# Designing a minibinder against a Synechococcus DUF1257 protein

The target is a DUF1257 domain-containing protein from an unclassified Synechococcus.

Target sequence: MFDKAGIQTVSHLSILPTALTDLDRLASVLVAQGYRVEREGRLIGFAGESLRFDLKATSCAGIHFAWRRSASGPQLELIADLERQGASDTYQPRLQRILRLYALSQALDEVEASPALKDVCAC

Starting binder sequence: MKKKKDKILIIYVGDDSFKFRFPEGKDGKDGFDEFAKLIVKDFKKVFEVDGGDPKITIEIEIE

In silico complex, binder last:
């Protein structure tokens, strides 16, 4: 099940909305998780179509993720090759882990900036 | 009497865990509640579009 309401497909690449806004945070999470990260490039579809990405991450196993900034707001869009990448049984678990670690990273920065929590420290 | 009044808050994120030491006097509503509020807010925000499972649990223990 890949094509739902609101999902944009260009050839074999799907453009999926996300709530992420911070490319640098996303890149840092990806690097910490062992991904090879590339900035500003193009993904090529089956028929030779191309989509620009602002960030691409590739694992040593060959699974990749790519994002671009939305034209309509500060959010990032996931560019997904659901037929090739999404068929892998590790694609969704890897994506969910990236999202969890992104959320944690953002939350901990807010904790660090909070006056009420200034004496709280990581163990 | 030994002075072991610090409390440890543990966040479980999937299979990972993170421990935070709250000094005495910072473990009340202003400390734990504020910390949990920030964590929950950002996880809800990130997952509101995908509807995925954040897999976050918060526990408190005394060491």

Every structure and effect described here is a computed prediction, not a measurement.

## The first strand and the middle of the helix

Round 1 makes the binder substitution Leu9→Ile, and the result is a predicted loss. Neither side chain at this first-strand position holds a contact with the target. Binder Lys26 loses its hydrogen bond to the backbone of target Ala116, but the contacts offer no direct explanation. The starting design remains the incumbent, the best so far.

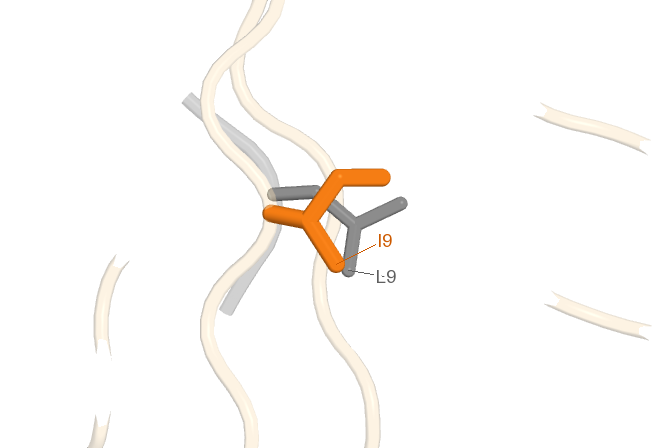
Leu9→Ile, with the old side chain gray and the new one orange; target residues, blue in the close-ups, are too distant to appear here. Dashes in these pictures mark polar contacts in a single prediction; the description keeps to bonds found in a majority of the models.

Round 2 tries Asp42→His + Gly52→Tyr, which the calculation favors. In the binder's helix, Asp42 hydrogen-bonds to target Gln106 but lies near the like charge of target Glu110. Histidine keeps that bond and adds one to Glu110, plausibly turning repulsion into attraction. Tyr52, in a loop, finds no steady partner, though its share of the gain cannot be separated. Both substitutions enter the incumbent.

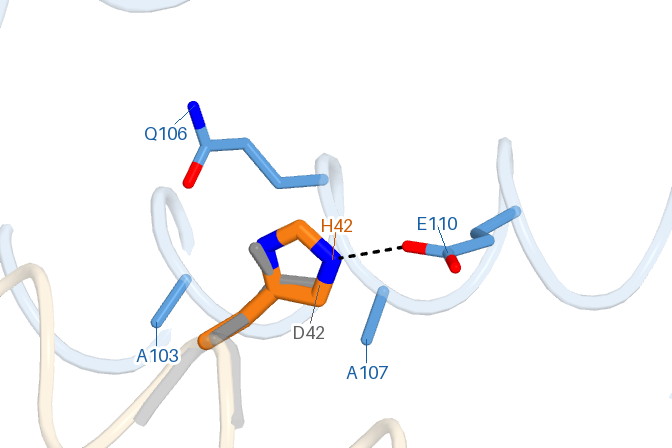
Asp42→His beside target Ala103, Gln106, Ala107 and Glu110.

## The binder's loop and its neighbors

In round 3, Lys26→Val brings a predicted gain and is carried forward. In the incumbent, this loop lysine hydrogen-bonds to the backbone of target Pro115 and Lys118 and rests against Ala116. Valine instead lies against target Leu117. A compact nonpolar contact apparently serves better here than hydrogen bonds from a flexible side chain.

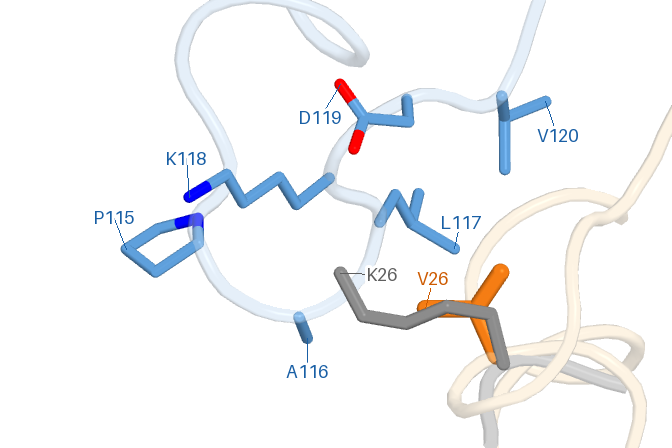
Lys26→Val beside the target loop from Pro115 to Val120.

Round 4, Gly31→Lys + Phe47→Leu, is disfavored by the calculation. At helix position 31, glycine only grazes target Leu117, whereas lysine packs against it and hydrogen-bonds to the backbone of target Ala116. Yet binder Val26 and Phe35 lose Leu117, and binder Pro23 loses target Val120, suggesting that the new side chain displaces existing packing. Leu47 keeps target Leu99 and Arg100 as partners, but its smaller surface may also cost something.

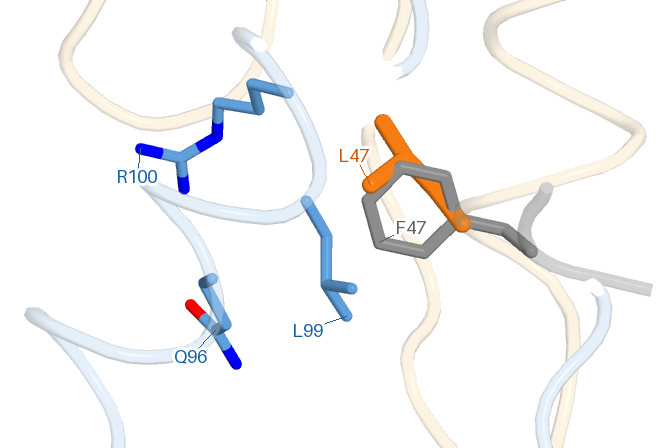
Phe47→Leu beside target Gln96, Leu99 and Arg100.

Round 5 tests Pro23→Asn, with a large predicted loss. The loop proline sits against target Asp119 and Val120, while asparagine merely brushes Asp119 and Cys121. Proline probably supplies both a nonpolar surface and a restrained backbone, and a new contact between binder Phe35 and target Leu108 does not compensate.

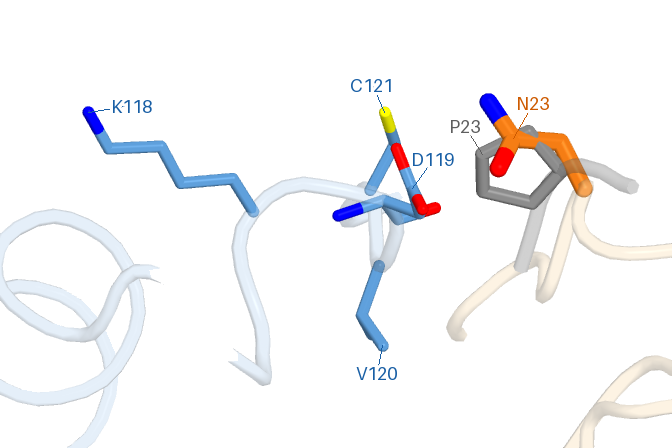
Pro23→Asn beside target Lys118, Asp119, Val120 and Cys121.

## The target's arginines and the binder's helix

Round 6 combines Asp16→Met + Glu48→Lys and leaves the prediction essentially unchanged, so the incumbent stays. On the binder's second strand, Asp16 forms salt bridges with target Arg97 and Arg100. Methionine lies along both and reaches target Leu101, while binder Asp15 takes up a salt bridge to Arg100, which may offset the missing charge. In the helix, Lys48 gives up the glutamate's contact with target Ala19.

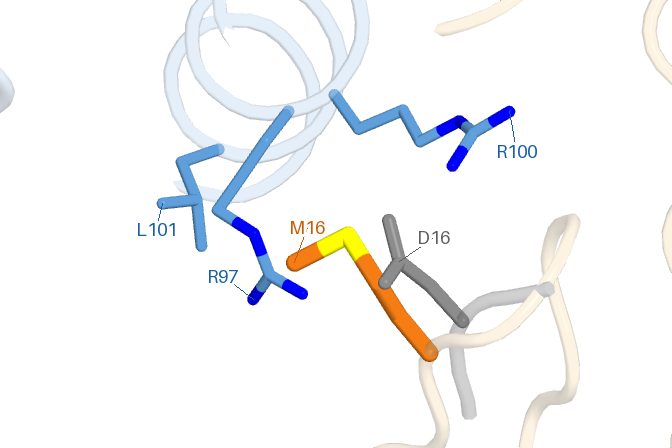
Asp16→Met beside target Arg97, Arg100 and Leu101.

Round 7 introduces Gly31→Ile + Lys45→Trp, which the calculation strongly disfavors. Trp45 settles against target Ala19, which the lysine hardly reached, and Ile31 only skims target Ala116 and Leu117. As in round 4, binder Pro23 loses target Val120 and binder Val26 loses Leu117. The repetition suggests that position 31 has little room for a side chain, although the tryptophan may share the blame.

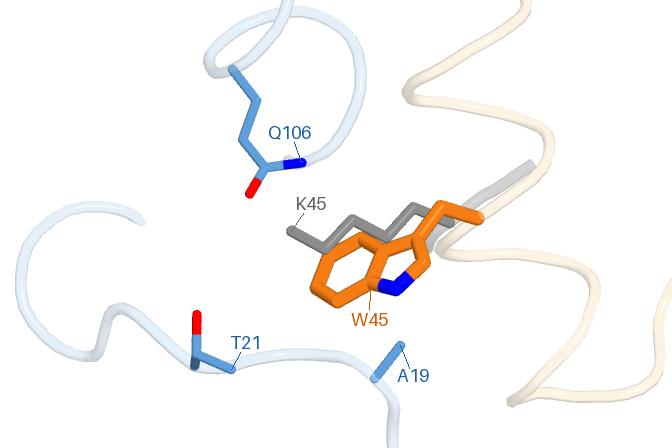
Lys45→Trp beside target Ala19, Thr21 and Gln106.

In round 8, Lys41→Pro + Val46→Leu produces a large predicted loss. Proline removes the salt bridge to target Glu110 and, lacking a backbone amide hydrogen, is likely to strain the helix. Leu46 retains the valine's contacts with target Leu20, Leu99, Tyr102 and Ala103 and adds Ala19. Proline is the likelier cause, but crowding by leucine cannot be excluded.

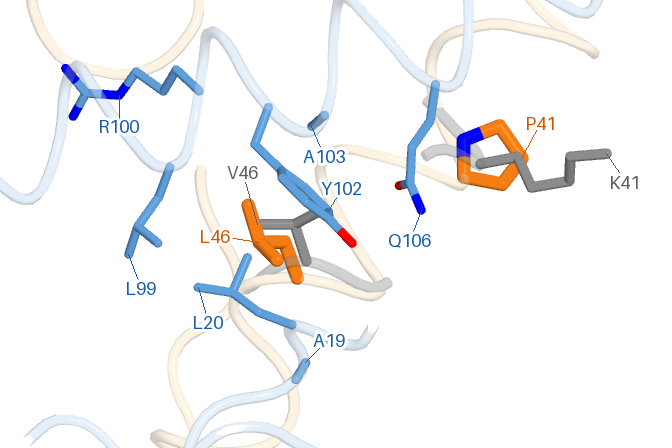
Val46→Leu + Lys41→Pro, with target Ala19, Leu20, Leu99, Tyr102, Ala103 and Gln106 among the residues drawn.

Round 9 tries Lys41→Tyr + Glu48→Asn and is disfavored. Neither new helix residue keeps a steady hold on the target, so the salt bridge to target Glu110 and the contact with target Ala19 both disappear. Since the Ala19 contact also vanished in the neutral round 6, the salt bridge seems the more important.

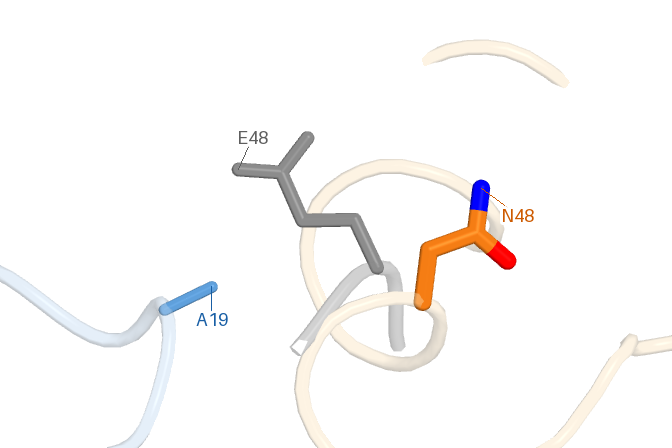
Glu48→Asn beside target Ala19.

## Nonpolar contacts and the strand pairing

Round 10 makes the substitution Val13→Thr, and a large predicted loss follows. Valine, on the first strand, rests against target Arg100. Threonine has a similar shape but replaces a methyl group with a hydroxyl, and it holds no contact. The binder shifts, losing the salt bridge from its Asp16 to target Arg97 and the backbone pairing of its Lys19 with target Cys123. A small nonpolar contact may therefore help position the whole binder.

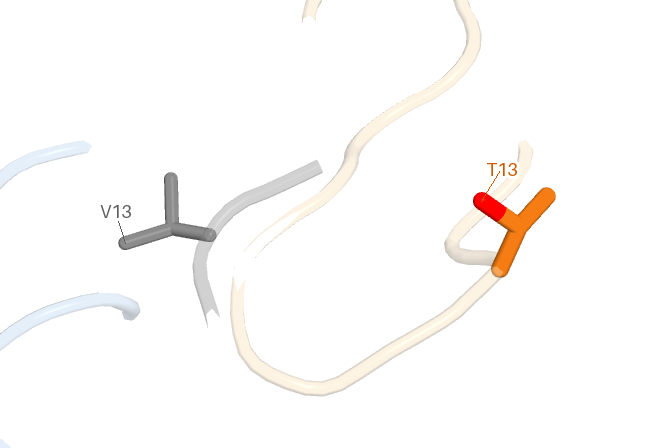
Val13→Thr, with the old binder laid onto the new pose and no target residue near enough to draw.

Round 11, Phe35→Glu + Asp50→Ile, is strongly disfavored. In the incumbent's helix, Phe35 nestles against target Val111, Leu117 and Val120, while Asp50 scarcely reaches target Leu99. The variant cannot be placed reliably on the target, so its contacts are unknown. Putting a charge into that greasy patch is a plausible cause, though the two substitutions are not separated.

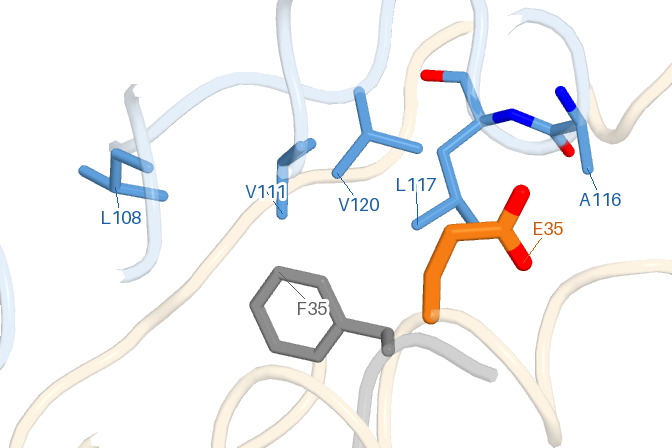
Phe35→Glu, laid onto the incumbent's pose, beside target Leu108, Val111, Ala116, Leu117 and Val120.

Round 12 pairs Lys19→Arg + Leu38→Lys, with no appreciable predicted change. On the second strand, Arg19 preserves the backbone hydrogen bonding to target Cys123. In the helix, Lys38 keeps the leucine's contacts with target Glu110 and Val111, adds Leu117 and forms a salt bridge with Glu110. Binder Val26 loses Leu117 and binder Arg21 loses Cys123, so gains and losses may cancel. The incumbent is retained.

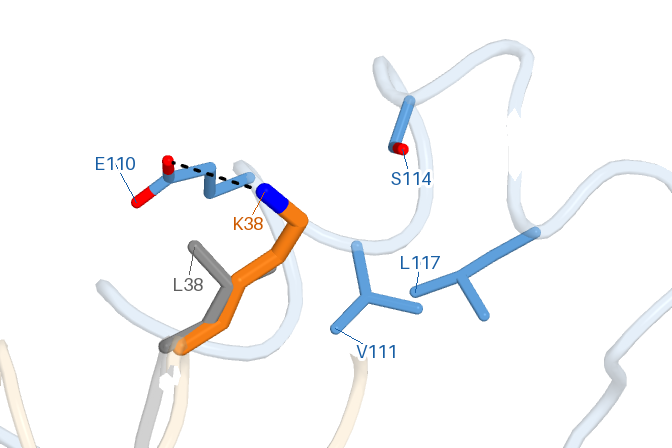
Leu38→Lys beside target Glu110, Val111, Ser114 and Leu117.

For round 13, Lys19→Ile + Arg21→Thr, the calculation gives a large loss. Both strand positions keep their backbone hydrogen bonds, to target Cys123 and Cys121 respectively. Thr21 lacks the arginine's packing on Cys123, and binder Pro23 loses target Val120. These changes hardly explain so large an effect; the long, positive side chains may matter in ways the contacts do not show.

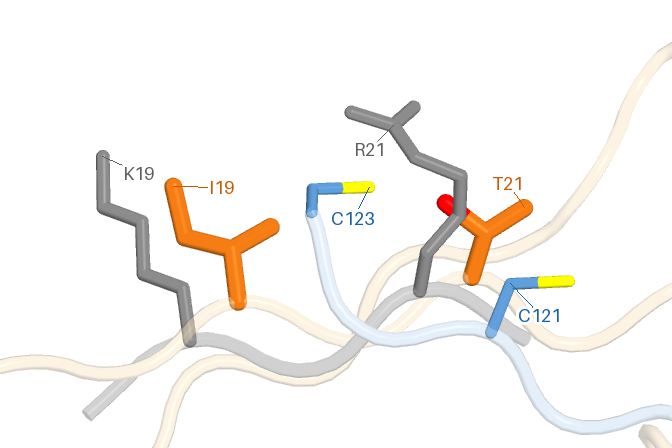
Arg21→Thr + Lys19→Ile beside target Cys121 and Cys123.

## The helix face and its C-terminal end

Round 14 tests Ile39→Tyr + Val49→Asn, and the prediction stays about level. Tyr39 packs against target Leu104 and Ala107, which isoleucine only grazed, but binder Phe43 loses target Ala103 and Leu104. Polar Asn49 loosens the valine's contact with target Pro17, Thr18 and Ala19. Packing seems to be redistributed, and neither substitution is kept.

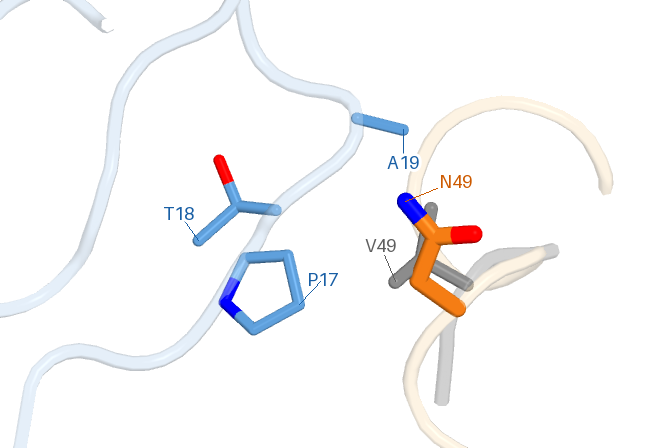
Val49→Asn beside target Pro17, Thr18 and Ala19.

In round 15, Asp16→Asn + Phe47→Gln leads to a predicted loss. Asn16 exchanges the salt bridges to target Arg97 and Arg100 for a hydrogen bond to Arg100. Gln47 abandons the phenylalanine's contacts with target Leu99 and Arg100. Position 16 lost its charge without net cost in round 6, while both rounds replacing Phe47 are disfavored, which points tentatively to the missing ring.

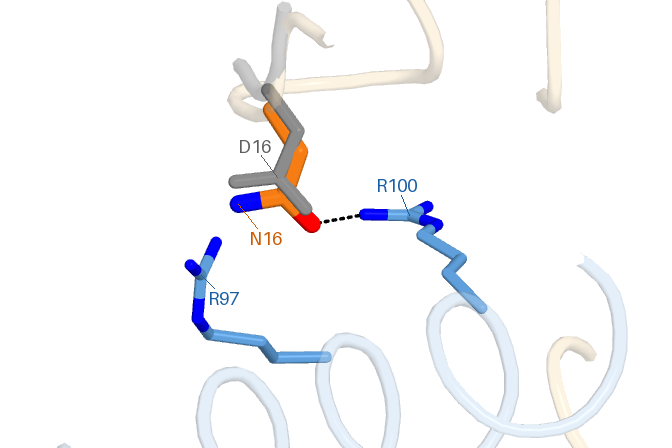
Asp16→Asn beside target Arg97 and Arg100.

Round 16 applies Lys19→Arg + Asp50→His, and the calculation favors it. Arg19 again keeps the lysine's contacts with target Cys123. His50 lies against target Thr18 and Leu99, where aspartate made only a glancing contact. Binder Tyr52 now packs on target Gln96 and hydrogen-bonds to Arg100, although binder Phe43 loses Arg100. The new contacts suggest histidine as the main contributor, but it is never tested alone. Both substitutions are carried forward.

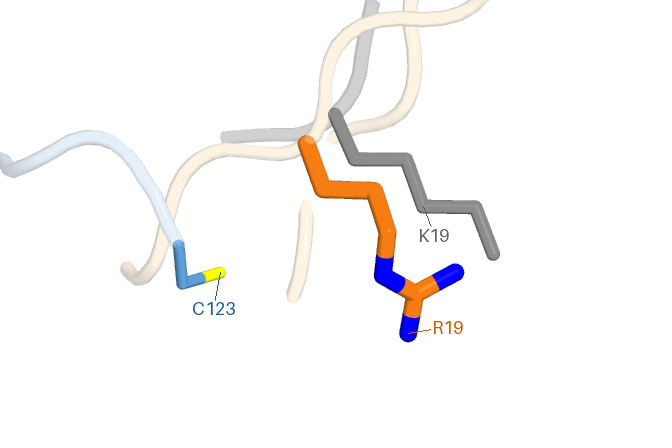
Lys19→Arg beside target Cys123.

## What the target wants from a binder

The best design is the incumbent after round 16, carrying Lys19→Arg + Lys26→Val + Asp42→His + Asp50→His + Gly52→Tyr. It shows a large predicted gain over the start, with a confidently modelled interface.

Final binder sequence: MKKKKDKILIIYVGDDSFRFRFPEGVDGKDGFDEFAKLIVKHFKKVFEVHGYDPKITIEIEIE

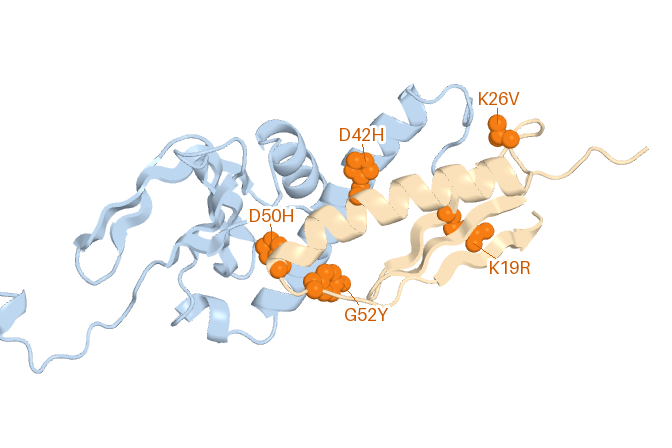
The final complex, with the target pale blue, the binder pale orange and the side chains that differ from the start as orange spheres.

The predictions favor a binder strand paired with target Cys121 and Cys123, with long, positive side chains at binder positions 19 and 21. Beside it, binder Phe18, Phe20, Phe22, Pro23, Val26 and Phe35 cover a nonpolar surface that includes target Leu104, Leu108, Val111, Leu117 and Val120. Single substitutions support proline at 23, valine at 26 and valine at 13, the last against target Arg100.

Evidence along the helix comes from paired substitutions and is less certain. The calculation favors Lys41 and His42 facing target Glu110, and Val46, Phe47 and His50 around target Leu99, with loop residue Tyr52 reaching Arg100. Binder position 16 appears to accept either an acid or a long nonpolar side chain against the target's arginines.

The predictions argue against polar replacements at binder positions 13, 23, 35 and 47, bulk at 31, proline within the helix, and an acid at 42 next to target Glu110. Added contacts are not enough in themselves, especially where they displace packing already in place.